The binder, a nanobody, covered a surface of an archaeal very short patch repair endonuclease where an exposed, largely hydrophobic strand ran between helices bearing charged side chains. All structures and binding effects described here were computed, and none was measured.

Target sequence: MVSRSPPASSPAVRKVMQGNKSKDTTPELHLRYALREAGFPGYRLHWRISDEEGRYVCRPDISYPGRKLAIFVHGCFWHRCQKCNLPMPKTNQEYWKDKFTRNQIRDSRKRSEIERLGWKVLVIWECELKNLQMDELVRSIPT

Starting nanobody sequence: EVQLVESGGGVVQPGGSLRLSCVASRITFYLGGMAWYRQTPGNQRDWLATISIFGRANYADSVKGRFTVSRDNAKNTVYLQMNSLRPEDTALYYCRDDAYGYWGQGTLVTVSS

Computed backbone of the complex, before any changes:
């Protein structure tokens, strides 16, 4: 029995684990568990994608750099999931409308850039993760 | 930038069938939720169906049992099979990228005797 998931025994390892706290929501944790159970354990968390000149492009929520697969988990409120249709905040509606629009533009730019670099993009809504079936996940991962 | 292209519209008699396609182009590969809408002149776009990346479909009550959405992820294509068409199904039909909000330009379906 060998574990390469060491306790946070060094500052660098601790920082990586702590840096993932804001992205380690329950839906993302469920997805990571499902990916390992489905036979795809080699993912990277927030791995840096750079362009041909080494400039920062983005850090997907989950990635498989060797196969150039980027996975984004979209929060239903923040990314405006139609299925959940969560209410807009009642106050400062113009501010929130602009904020959501800017998020969509930024997300679209990131997607286009990494696709230009040969990455495949998979987008999963957090509400879809509650009852995720393993065979559904396996079929969704590009080969 | 992503481009969604609908096709398969046309003129059909009441009770007939049509199959619409929506191809996501100008990208190498994308998996995400997709939706179908329709619009009549002077009205807002009406949601008809959504299909998740996992193939889970949801339908508006007005089309349940008559319309079926499906997808071929290898081809970045979503389909809308429309059966038992009625004159009130006459509309411009759009697909929409559920993750980023892109719209296609639409394909016209006319149901008339």
């Amino acid at each position: 029995m060998v574990s390469r998931s060491p306790p946070a025994s060094s500052p660098a390892v601790r920082k990586v684990m702590q840096g993932n706290k804001s992205k380690d929501t329950t839906p993302e944790l469920h997805l990571r568990y499902a990916l390992r159970e489905a036979g795809f354990p080699g993912y990277r968390l927030h791995w840096r994608i750079s362009d041909e000149e080494g400039r920062y492009v983005c850090r997907p929520d989950i990635s498989y750099p060797g196969r150039k697969l980027a996975i984004f988990v979209h929060g239903c409120f923040w990314h405006r999931c139609q299925k959940c249709n969560l209410p807009m905040p009642k106050t400062n509606q113009e501010y929130w409308k602009d904020k959501f629009t800017r998020n969509q533009i930024r997300d679209s730019r990131k997607r286009s850039e990494i696709e230009r670099l040969g990455w495949k993009v998979l987008v999963i809504w957090e509400c879809e993760l509650k009852n995720l079936q393993m065979d559904e996940l396996v079929r969704s991962i590009p080969t | 930038e992503v481009q969604l292209v609908e096709s398969g519209g046309g003129v059909v008699q009441p009770g007939g069938s049509l199959r619409l396609s929506c191809v996501a182009s100008r990208i190498t590969f994308y998996l995400g939720g997709m939706a179908w809408y329709r619009q009549t002149p002077g009205n807002q776009r009406d949601w008809l169906a959504t299909i998740s990346i996992f193939g889970r479909a949801n339908y508006a009550d007005s089309v349940k049992g008559r319309f079926t959405v499906s997808r071929d992820n290898a081809k970045n294509t979503v389909y809308l099979q429309m059966n038992s068409l009625r004159p009130e199904d006459t509309a411009l039909y759009y697909c929409r990228d559920d993750a980023y909000g892109y719209w296609g330009q639409g394909t016209l379906v006319t149901v008339s005797s």

Numbering is sequential along each chain and follows no antibody scheme. Initially, CDR1 lay along the strand, CDR2 covered target Ile124 and the region from Glu128 to Ser140, and CDR3 met the helix carrying target Ser108 and Arg111. Each round made substitutions in the best nanobody so far, the incumbent, and was judged against it.

In round 1, the variant with tyrosine 30 to tryptophan, isoleucine 53 to arginine and aspartate 98 to methionine was predicted to bind worse. Binder Tyr30 had rested against target Arg111 and binder Ile53 against target Leu122 and Ile124, while Asp98 made only glancing contact. A charge may have suited that hydrophobic patch poorly, but the variant could not be placed reliably.

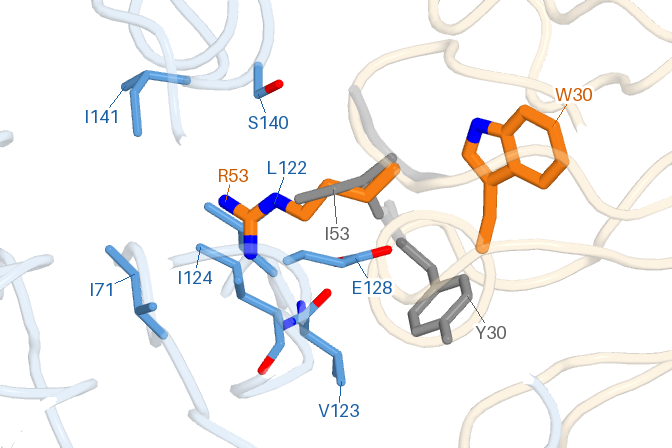
Isoleucine 53 to arginine and tyrosine 30 to tryptophan, overlaid on the incumbent's pose near target Leu122 and Ile124, with old side chains gray, new ones orange and target residues blue. These views use one predicted model apiece and draw its polar contacts as dashes; a bond that most other predictions lack is treated as absent in the text.

With threonine 28 to tyrosine and serine 52 to lysine in place in round 2, predicted binding fell. The original side chains had only grazed target Glu115 and Glu128, respectively. No dependable pose emerged, leaving the loss unexplained.

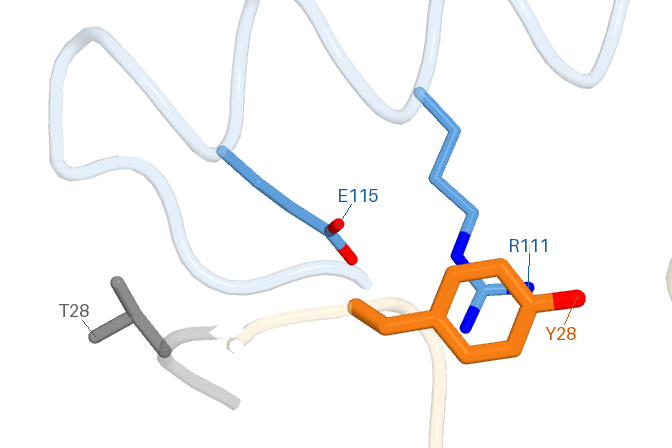
Threonine 28 to tyrosine, overlaid on the incumbent's pose near target Arg111 and Glu115.

After isoleucine 27 to histidine, isoleucine 53 to asparagine and alanine 99 to glutamate in round 3, modelled binding was reduced. Binder Ile27 had lacked a stable contact, but Ile53 and Ala99 had covered the strand, the latter at target Val123. Polar replacements plausibly matched this surface less well, although their placement was uncertain.

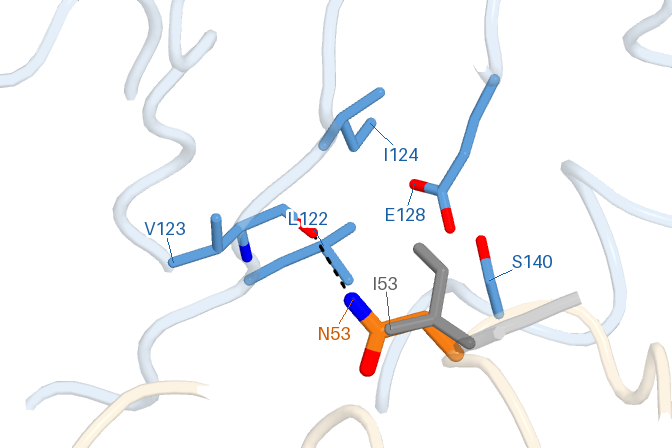
Isoleucine 53 to asparagine, beside target Leu122 and Ile124.

The round 4 variant, with isoleucine 27 to asparagine, threonine 28 to tyrosine and tyrosine 100 to asparagine, was expected to bind worse. Of these binder residues, only Tyr100 had been well engaged, against target Asp107, Ser108, Arg111 and Val123. Losing its ring may have mattered, but the new arrangement was unresolved.

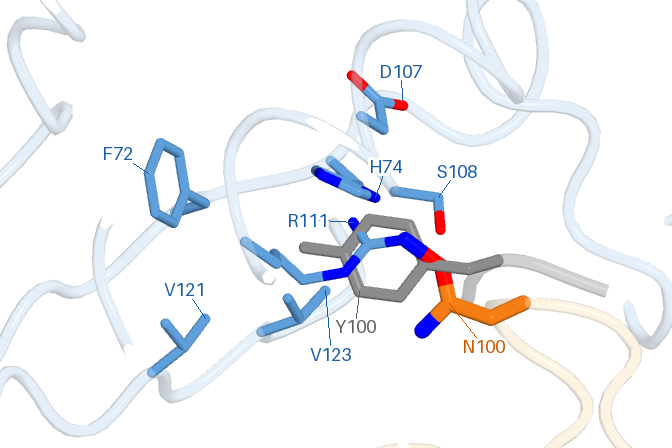
Tyrosine 100 to asparagine, among target Asp107, Ser108, Arg111 and Val123.

With leucine 31 to tyrosine and glycine 101 to isoleucine in round 5, predicted binding rose sharply. Where glycine had held no lasting contact, binder Ile101 packed against target Gln104, Ile105 and Ser108 and formed a backbone hydrogen bond to Ser108. Binder Tyr31 lay against target Lys120 and Pro142, without leucine's backbone bonds to target Val121 and Val123. The added helix coverage may have outweighed that loss. Both substitutions were carried forward.

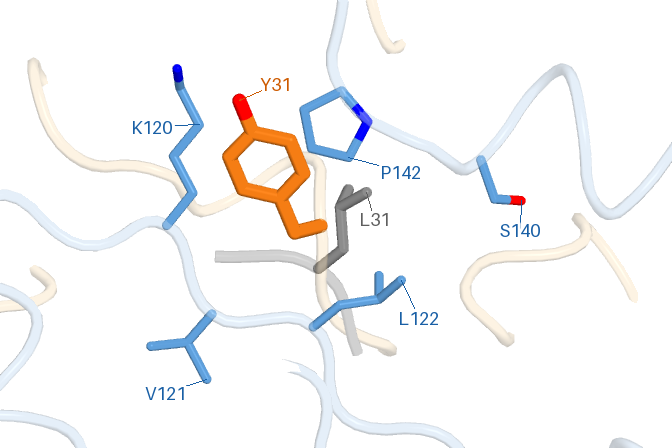
Leucine 31 to tyrosine, near target Lys120, Leu122 and Pro142.

After serine 52 to alanine and aspartate 97 to serine in round 6, computed binding was greatly reduced. Binder Ala52 preserved the contact with target Glu128, whereas Ser97 offered nothing in place of aspartate's salt bridge to target Arg111. The missing charge pair seemed the likelier cause, though binder Ile53 also lost contacts.

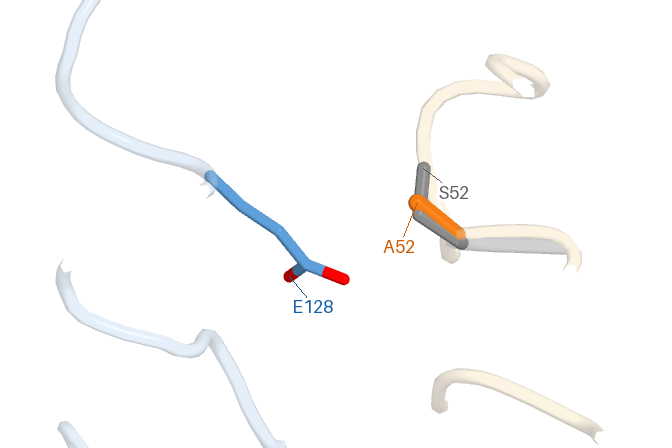
Serine 52 to alanine, beside target Glu128.

In round 7, the variant with threonine 28 to glutamate, phenylalanine 29 to tyrosine and glycine 32 to asparagine was predicted to bind better. Binder positions 28 and 29 had no persistent contact before or after. Asn32, however, newly touched target Leu122 and hydrogen-bonded to the backbone of Val121 and Val123. An amide can both donate and accept hydrogen bonds, which probably suited the strand's edge. This variant became the incumbent.

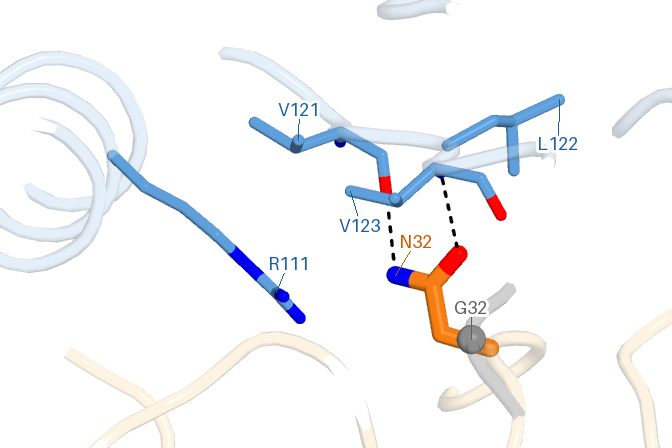
Glycine 32 to asparagine, alongside target Val121, Leu122 and Val123.

With phenylalanine 54 to tyrosine, aspartate 98 to tyrosine and tyrosine 100 to tryptophan in round 8, modelled binding fell steeply. Binder Phe54 had nestled among target Ile124, Leu132 and Leu137. Binder Asp98 had bonded to target Lys83 and Trp125, and binder Tyr100 to target Ser112 and Glu115. Larger side chains could have disturbed any of these sites, and no trustworthy pose showed which.

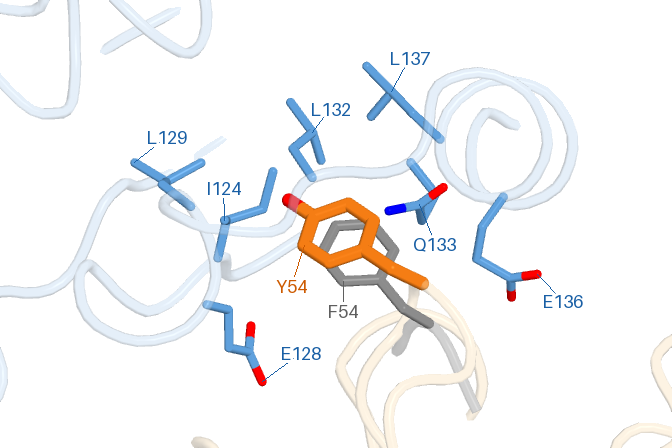
Phenylalanine 54 to tyrosine, among target Ile124, Leu132 and Leu137.

After tyrosine 31 to leucine and isoleucine 101 to glycine in round 9, predicted binding was reduced. Binder Leu31 did not keep tyrosine's contacts with target Leu122 and Pro142, and binder Gly101 merely brushed target Ser108. The salt bridge from binder Asp97 to target Arg111 also disappeared, suggesting that isoleucine had helped to seat CDR3.

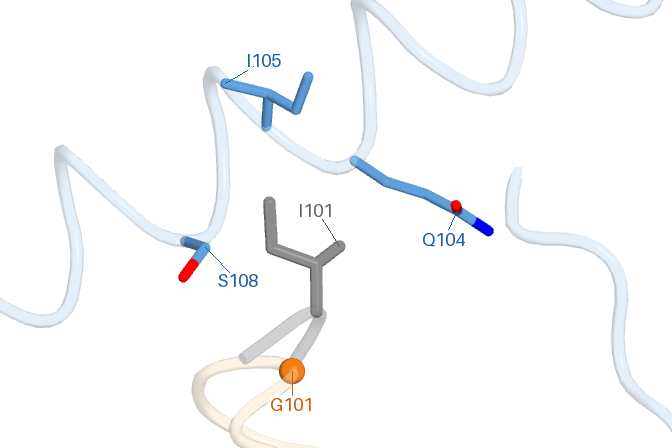
Isoleucine 101 to glycine, opposite target Gln104, Ile105 and Ser108.

The round 10 variant, with arginine 26 to glycine and tyrosine 31 to leucine, was expected to bind better. Neither new residue engaged the target steadily, but binder Glu28 gained a salt bridge to target Lys120 and packing against Glu115 and Gly118, perhaps because CDR1 resettled. Since Leu31 appeared in both this round and the previous one, the earlier loss more likely arose at position 101. Both substitutions were retained.

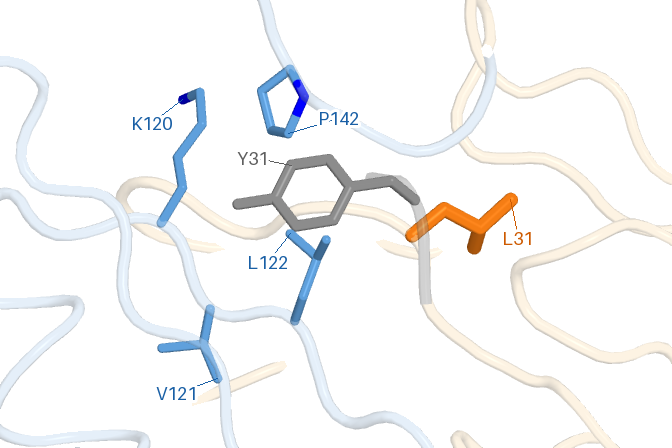
Tyrosine 31 to leucine, near target Leu122 and Pro142.

With tyrosine 30 to valine and tyrosine 100 to serine in round 11, computed binding stayed about level. Binder Val30 still reached target Lys120 and Pro142 but no longer Leu122 or Ser140. Binder Ser100 only skimmed the helix, giving up hydrogen bonds to target Ser112 and Glu115. The contacts did not explain why so little changed, and the incumbent was kept.

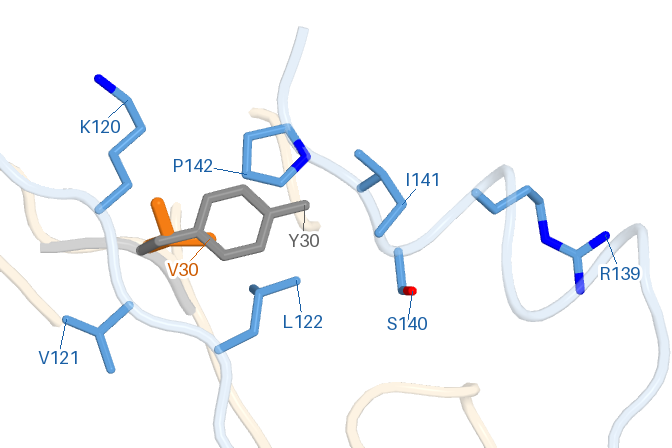
Tyrosine 30 to valine, near target Lys120, Leu122, Ser140 and Pro142.

After tyrosine 29 to histidine, phenylalanine 54 to threonine and alanine 99 to tyrosine in round 12, predicted binding was much reduced. Binder Tyr29 had been peripheral. Threonine may have underfilled phenylalanine's hydrophobic pocket, and tyrosine may have crowded alanine's place against target Val123, but the model was too uncertain to show either.

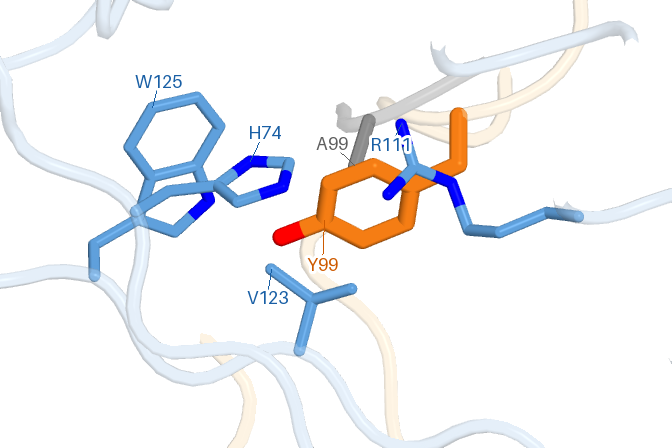
Alanine 99 to tyrosine, near target His74, Val123 and Trp125.

In round 13, the variant with asparagine 32 to arginine, aspartate 97 to glutamine and tyrosine 102 to asparagine was predicted to bind far worse. Binder Arg32 paired with target Glu115 and kept the bond to Val121, but lost that to Val123. Binder Gln97 gave up the salt bridge to target Arg111, and binder Asn102 the contact with target Ser108. The new charge pair apparently could not compensate.

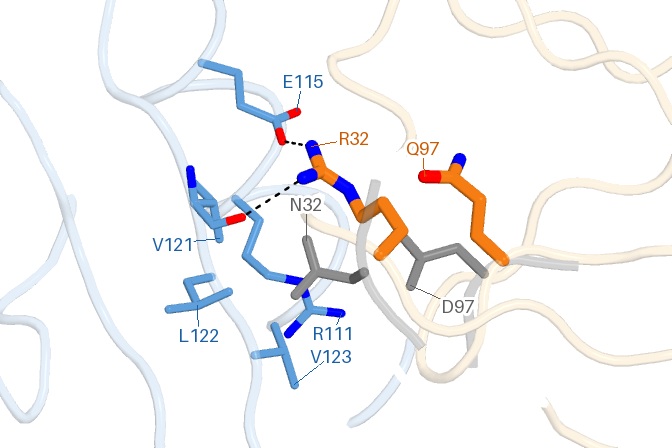
Asparagine 32 to arginine and aspartate 97 to glutamine, near target Arg111, Glu115 and Val121.

With asparagine 32 to glutamine, arginine 56 to tyrosine and asparagine 58 to aspartate in round 14, modelled binding fell sharply. Binder Arg56 had formed a salt bridge with target Glu136 and hydrogen bonds to the backbone of Glu128, Lys130 and Asn131, while binder Asn58 had touched target Lys83. Tyrosine was unlikely to reproduce arginine's network, and glutamine may have been too long for the strand, though no reliable pose confirmed this.

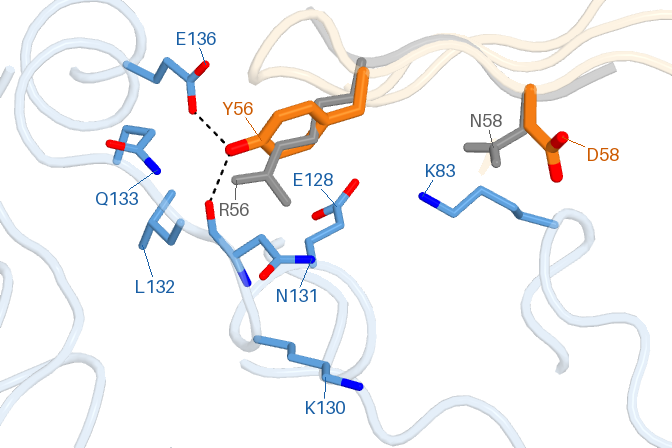
Arginine 56 to tyrosine and asparagine 58 to aspartate, near target Lys83, Glu128 and Glu136.

After phenylalanine 54 to tyrosine, arginine 56 to tyrosine and tyrosine 100 to serine in round 15, expected binding was greatly reduced. The new contacts could not be assigned. Because binder Ser100 had been tolerated in round 11, suspicion fell on CDR2, where the substitutions added a hydroxyl to the pocket-filling ring and removed the charge facing target Glu136.

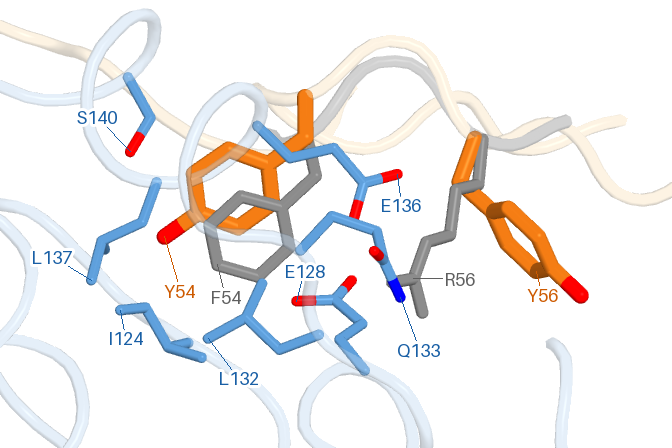
Phenylalanine 54 to tyrosine and arginine 56 to tyrosine, overlaid on the incumbent's pose near target Ile124, Leu132 and Glu136.

The best design was the round 10 variant, predicted to bind far better than the start through a confidently modelled interface. It carried Gly26, Glu28, Tyr29, Asn32 and Ile101, with position 31 restored to leucine.

Final nanobody sequence: EVQLVESGGGVVQPGGSLRLSCVASGIEYYLNGMAWYRQTPGNQRDWLATISIFGRANYADSVKGRFTVSRDNAKNTVYLQMNSLRPEDTALYYCRDDAYIYWGQGTLVTVSS

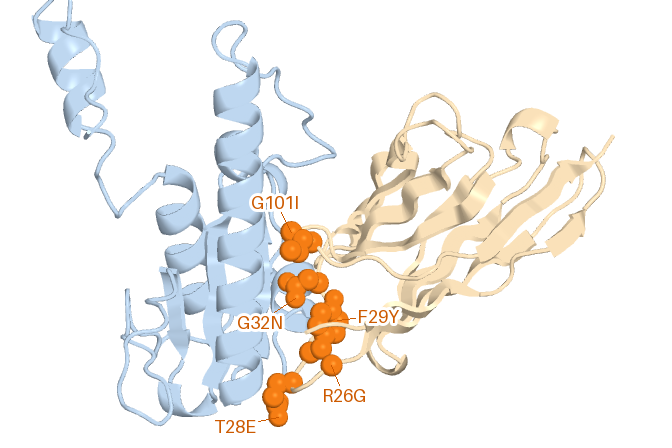
The final complex, with the target pale blue, the binder pale orange and side chains differing from the start as orange spheres.

Although substitutions always came in groups, leaving individual roles inferred, the predictions favored a binder that held the strand and both flanks. Along the strand, they favored asparagine at binder position 32 for backbone hydrogen bonds, a hydrophobic residue at 53 and a small one at 99, with glutamate at 28 reaching target Lys120. On one flank, they favored isoleucine at 101 against the helix and aspartate at 97 opposite target Arg111. On the other, they favored phenylalanine at 54 in the hydrophobic pocket and arginine at 56 beside target Glu136. Binder Tyr30 and Tyr100 appeared replaceable in the final design despite their extensive contacts. The predictions disfavored variants that put polar residues at 53, added bulk or charge at 99, replaced Phe54, or removed the charge at 56 or 97.